Side-chain chemistry at a nanobody interface with a STAG domain-containing protein

The target, a tetrapod STAG domain-containing protein, presents a largely helical site where methionines and valines lie beside acidic residues. A binder must cover the nonpolar surface while offering polar partners to carboxylates that are costly to strip of water. Here the binder is a nanobody of 114 residues. All structures and outcomes are computed predictions, not laboratory measurements.

Target sequence: KPAGPNRMNGHHQQNGVENMMLFEVVKMGKSAMQSVVDDWIESYKHDRDIALLDLINFFIQCSGCKGVVTAEMFRHMQNSEIIRKMTEEFDEDSGDYPLTMAGPQWKKFKSSFCEFIGVLVRQCQYSIIYDEYMMDTVISLLTGLSDSQVRAFRHTSTLAGQHFFIYSASI

Starting nanobody: QVQLVESGGGLVQAGGSLRLSCAASGSISNFLMLGWYRQAPGKQRELVAAILRVGTIVYADSVKGRFTLSRDNAKNTVYLQMNSLKPEDTAVYYCNVAQTRSYWGQGTQVTVSS

Modelled complex:
Amino acid sequence: KPAGPNRMNGHHQQNGVENMMLFEVVKMGKSAMQSVVDDWIESYKHDRDIALLDLINFFIQCSGCKGVVTAEMFRHMQNSEIIRKMTEEFDEDSGDYPLTMAGPQWKKFKSSFCEFIGVLVRQCQYSIIYDEYMMDTVISLLTGLSDSQVRAFRHTSTLAGQHFFIYSASI
Amino acid sequence: QVQLVESGGGLVQAGGSLRLSCAASGSISNFLMLGWYRQAPGKQRELVAAILRVGTIVYADSVKGRFTLSRDNAKNTVYLQMNSLKPEDTAVYYCNVAQTRSYWGQGTQVTVSS
């Protein structure tokens, strides 16, 4: 597999990594958020597992983790094993990750993150059948991350989960 | 296997326009994301404009309203029309196609003088 054009912080490309797409688009800003969510929902209708894998890796990336959950891992591993592997890829020296980093660009990212999750939850109610598979998959992962020894995983998953859990309780 | 070749970069004065082209060899009809990144000296590469999986087009806030992404499927080519160019748009622009693999062009330099 070819490496990306460079190995600088945040500047590499990996072949076949869809999860980088969501992080990159949310990082762009809020202006396209409705369109991004609509696109994701259509992707989910075509292949649920691929779309969910993108979303899972989005949460992993938002936590500052350098690891990637592969399709093979998603198919064959339980969440506890996946989370353990992602924890091994985590840089313990970092107290900073996208949701807590200082500066205007990262405050903008946090706002875009919350907007993305809010729009996603609302649109799933109206655009695709709100189904148990999606919710079980997402909630199971977020619950596992919220119980992690890694603070970034707990923070990111709790913030995302607030939107999903409130929505789930209203069903 | 997809190969991407960018063209259309160059030197232009502020307020001017350029049209970038990205000619693809191989099919790009089953992409997950197709678009343009840019990287200015000393900065991280950033996504500028993209066509998403089902055809939705998105733009970075800094270029929205000035840049237009389009494609010609018959020519297997992606375009970025850049109007009202600013010195801040100076960068190397890269075409990117994400399918099961991510493919990149070699980049084309855009320089906007004040």

Numbering is sequential along each chain rather than by an antibody scheme. Initially, the nanobody's CDR2 lies along the target's Ser35, Val36, Asp39 and Ser43, while framework Leu47 rests on the target's Glu24 and Met28. Every substitution is made in the nanobody, on the current lead, the best design so far.

1. Arg53→Lys alters a CDR2 residue that forms a salt bridge with the target's Asp54 and hydrogen-bonds to its Ser43 and, through the backbone, Asp39. Binding, given this substitution, is predicted to drop sharply. No reliable pose emerges, suggesting that positive charge cannot replace arginine's reach and branched hydrogen-bonding group.

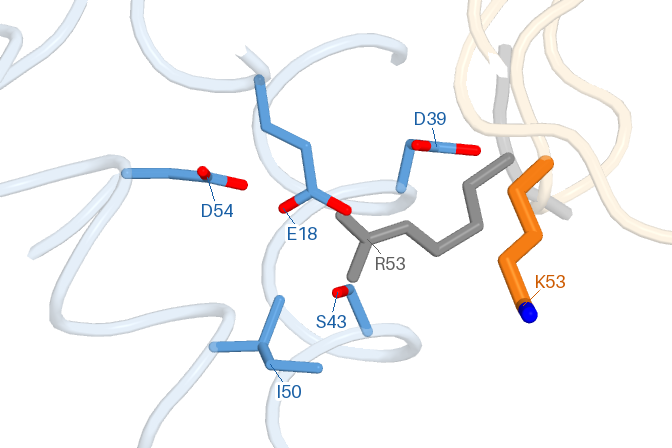
Arg53→Lys overlaid on the earlier pose, with the old side chain gray, the new orange, and target Asp39, Ser43 and Asp54 blue. These views use one predicted model apiece and draw its polar contacts as dashes; the text counts only contacts that most of the models share.

2. Arg53→Gly removes the same side chain from the target's Ser43 and Asp54. Checked in silico, it looks like a major downgrade. The mutant cannot be placed confidently; glycine forfeits the salt bridge and may loosen the loop.

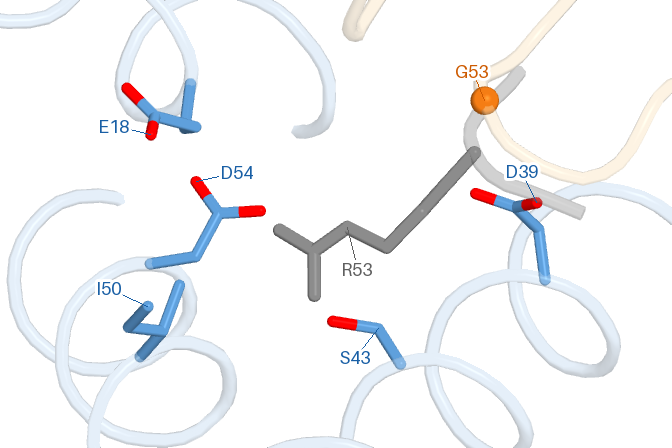
Arg53→Gly near target Asp39, Ser43 and Asp54.

3. Val58→Thr puts a hydroxyl where CDR2 packs against the target's Met28 and Ala32. Relative to the current lead, this mutant is expected to bind far worse. Its pose is uncertain, but the two residues are nearly identical in shape, which points to polarity as the cost.

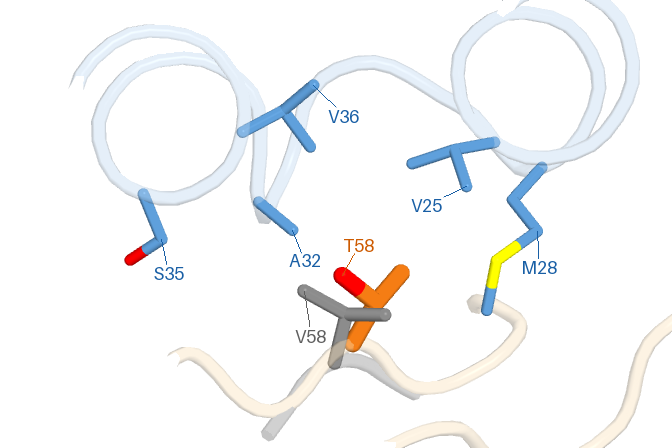
Val58→Thr overlaid on the earlier pose, near target Met28 and Ala32.

4. Val58→Phe brings an aromatic ring to that same patch. Predicted binding falls steeply. No dependable pose results, and since phenylalanine is also nonpolar, limited room is the likely explanation.

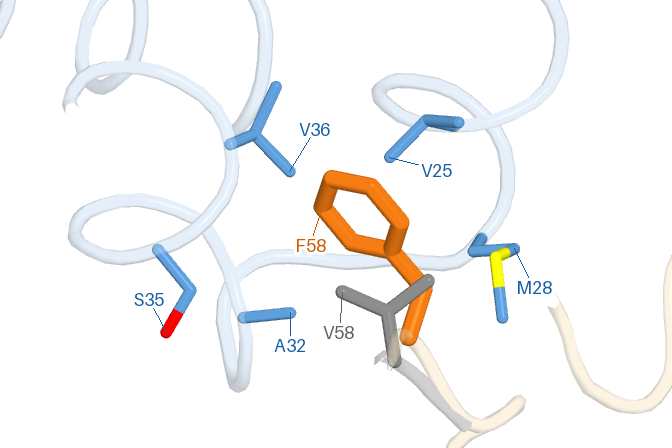
Val58→Phe overlaid on the earlier pose, near target Val25, Met28 and Ala32.

5. Val54→Lys changes a CDR2 residue lying against the target's Asp39 and Glu42, with a backbone hydrogen bond to Asp39. In silico it looks like an upgrade, and becomes the current lead. Lysine keeps both interactions with Asp39 but leaves Glu42. The nanobody shifts, bringing its Leu32, Tyr37 and Arg53 to the target's Asn19, Glu24 and Met21, respectively, while Arg53 loses its backbone bond to Asp39 and packing on Ser43. A positive charge plausibly suits these acidic surroundings, although the lysine forms no salt bridge.

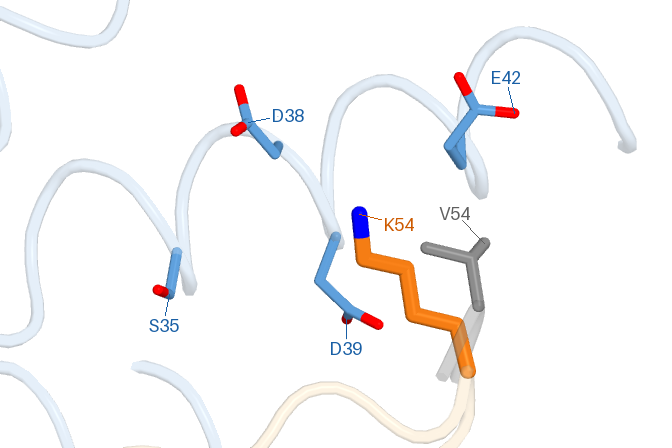
Val54→Lys near target Asp39 and Glu42.

6. Arg53→Ser shortens a residue that now touches the target's Met21 and pairs with its Asp39 and Asp54. Against the current lead, it is predicted to bind worse. Serine hydrogen-bonds to Asp39, and the nanobody's Tyr37 loses its bond to target Glu24. A small hydroxyl apparently compensates only partly for arginine's salt bridges.

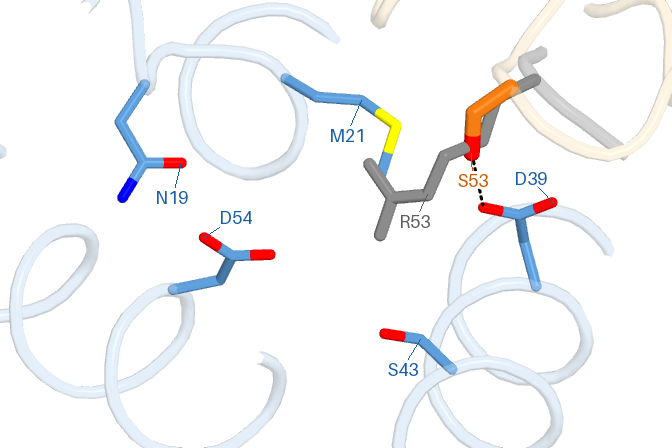
Arg53→Ser near target Met21, Asp39 and Asp54.

7. Arg53→Lys, now alongside Lys54, replaces the arginine spanning the target's Met21, Asp39 and Asp54. Binding is predicted to drop heavily. The model finds no convincing pose. Lysine fares worse than uncharged serine, so arginine's value is unlikely to be charge alone.

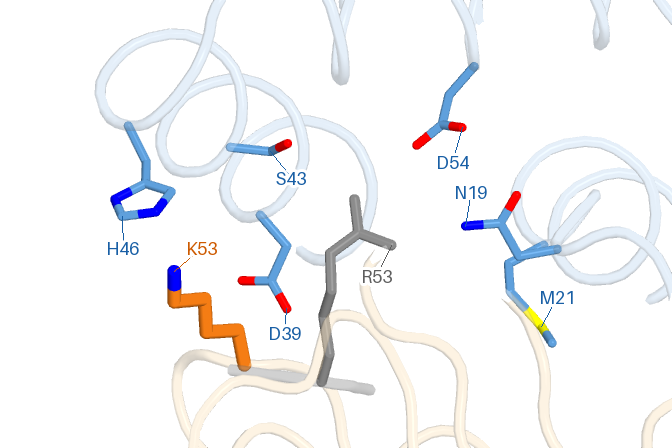
Arg53→Lys near target Met21, Asp39 and Asp54.

8. Leu52→Phe enlarges a CDR2 residue seated against the target's Met21, Val36 and Asp39. The computational check indicates a severe downgrade. No trustworthy pose remains, perhaps because the rigid ring cannot fit where leucine does.

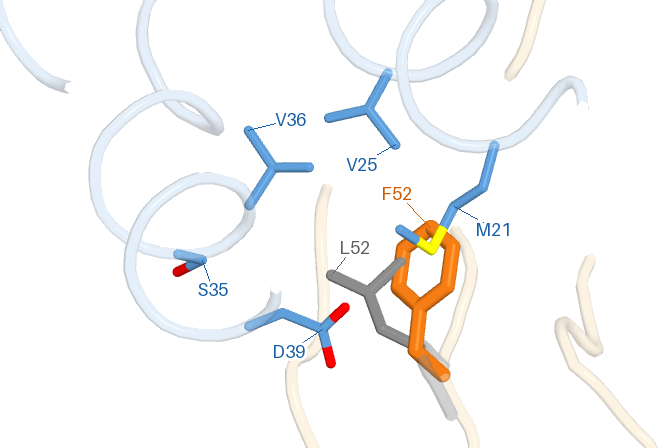
Leu52→Phe overlaid on the earlier pose, near target Met21, Val36 and Asp39.

9. Tyr59→Ile replaces a CDR2 ring that only grazes the target's Met28, Ser31 and Ala32. This mutant is predicted to bind better than the current lead, and succeeds it. Ile59 makes a backbone hydrogen bond to target Lys30. As the pose moves, the nanobody's Arg53 regains its backbone bond to Asp39 and meets His46, and its Asp61 pairs with target Lys108; the contacts gained with mutant 5 lapse. The smaller side chain may let the backbone approach more closely.

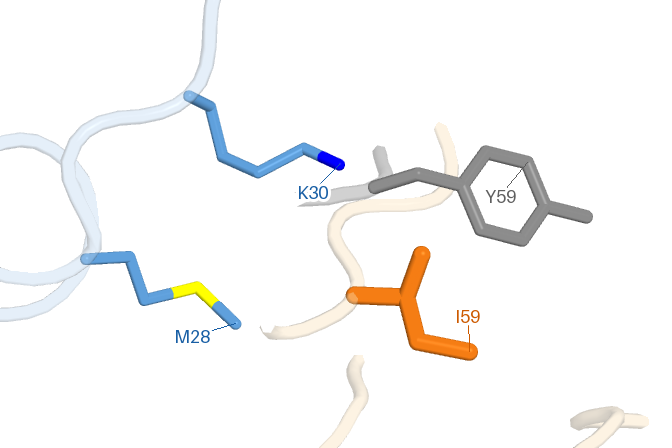
Tyr59→Ile near target Met28 and Lys30.

10. Met33→Val shortens a CDR1 residue that leans on the target's Met21. Modelled binding drops sharply. The placement is unreliable; a short, branched side chain presumably lacks methionine's flexible reach.

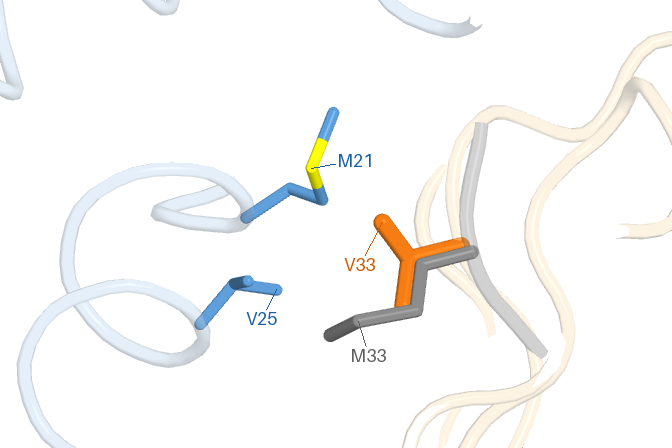
Met33→Val overlaid on the earlier pose, near target Met21 and Val25.

11. Leu52→Ile moves the branch point of the side chain touching the target's Met21, Val36 and Asp39. In silico this looks like a downgrade. Isoleucine loses Val36, and in the shifted pose the nanobody's Arg53 and Lys54 both lose backbone bonds to Asp39, though Arg53 gains a salt bridge there. Together with phenylalanine, this suggests that shape matters beyond hydrophobicity.

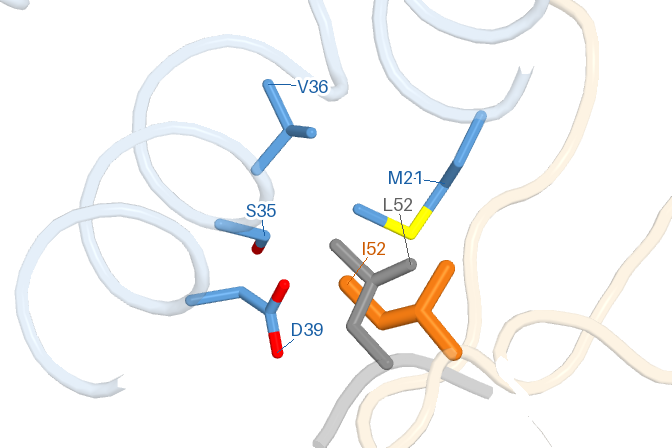
Leu52→Ile near target Met21, Val36 and Asp39.

12. Ala98→Val adds bulk where CDR3 meets the target's Asn19. Relative to the current lead, it is expected to bind much worse. Crowding is plausible, but without a credible pose the cause stays unresolved.

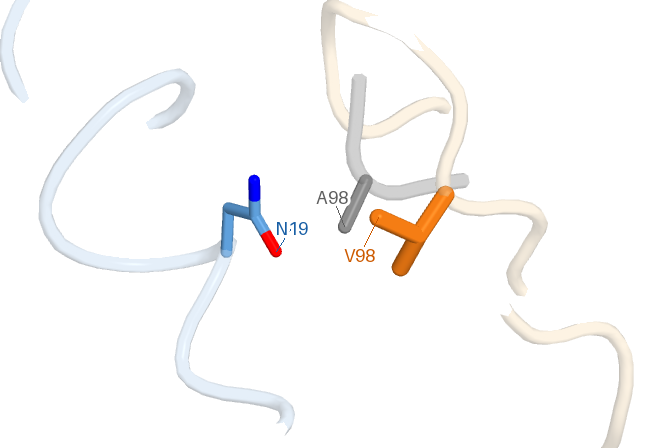
Ala98→Val near target Asn19.

13. Leu32→Ser exchanges a CDR1 residue that merely brushes the target's Asn19, Met21, Ser43, Ile50 and Asp54. Predicted binding rises, and the substitution joins the current lead. Serine only skims Met21, but the nanobody resettles: its Met33 reaches target Glu24, and its Arg53 gives up His46 and the Asp39 backbone bond to pack on Ile50 and pair with Asp54. Its Asp61 loses target Lys108. Removing leucine may clear room for the arginine.

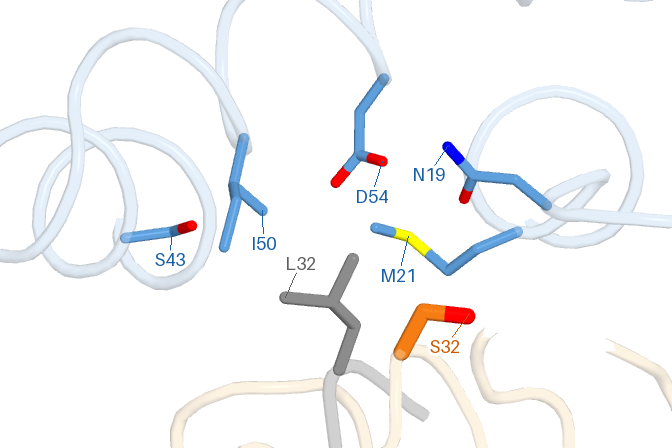
Leu32→Ser near target Met21, Ile50 and Asp54.

14. Val58→Gln places a longer, polar side chain where valine contacts the target's Met28. Checked computationally, it looks like a large downgrade. No pose is well supported, consistent with the preference for a small nonpolar residue inferred from threonine and phenylalanine.

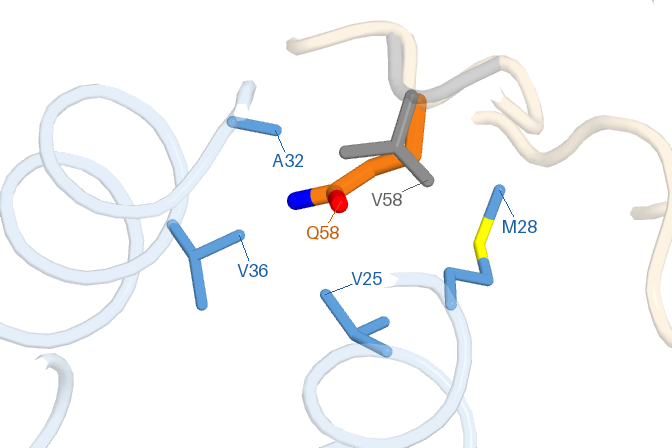
Val58→Gln overlaid on the earlier pose, near target Met28 and Ala32.

15. Ile59→Val trims a side chain that by now scarcely touches the target's Met28. This mutant is predicted to bind about as well as the current lead, which is retained. Valine makes the same glancing contact, while the nanobody's Arg53 recovers its backbone bond to Asp39 and its Met33 leaves Glu24. The extra carbon appears dispensable.

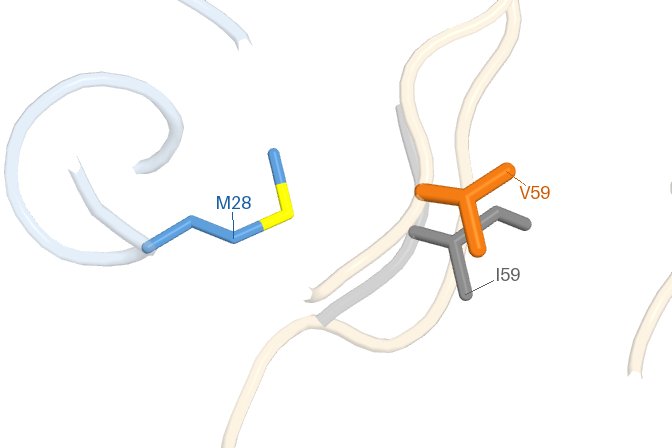
Ile59→Val near target Met28.

The best design overall is mutant 13, combining Val54→Lys, Tyr59→Ile and Leu32→Ser. It is predicted to bind far better than the starting nanobody, with a confidently modelled interface.

Final nanobody: QVQLVESGGGLVQAGGSLRLSCAASGSISNFSMLGWYRQAPGKQRELVAAILRKGTIVIADSVKGRFTLSRDNAKNTVYLQMNSLKPEDTAVYYCNVAQTRSYWGQGTQVTVSS

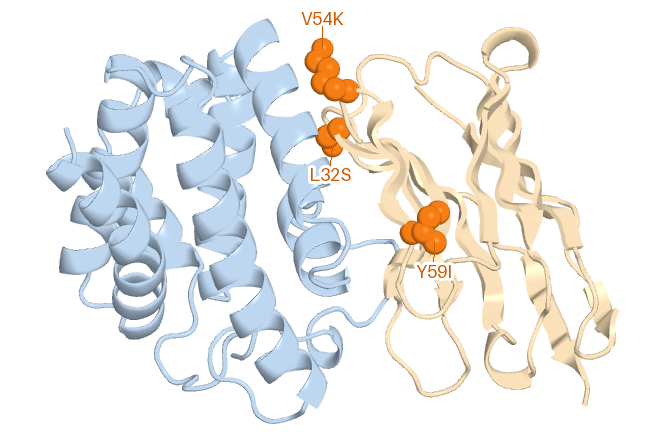
The final complex, with the target pale blue, the nanobody pale orange and the substituted side chains as orange spheres.

The predictions favor a binder whose CDR2 carries the interface, with Lys54, Gly55 and Thr56 making backbone hydrogen bonds to the target's Asp39, and Arg53 reaching the target's Asp54. Nonpolar contacts appear to need closely matched shapes: leucine at binder position 52 against Met21, Val25 and Val36, valine at 58 against Met28, and methionine at 33 against Met21. Framework Tyr37, Arg45 and Leu47 surround the target's Glu24, though none was varied. At the margins, the predictions prefer serine to leucine at binder position 32, and isoleucine or valine to tyrosine at 59. They argue against replacing Arg53 even with lysine, adding polarity or bulk at 58, reshaping Leu52, shortening Met33 or enlarging Ala98.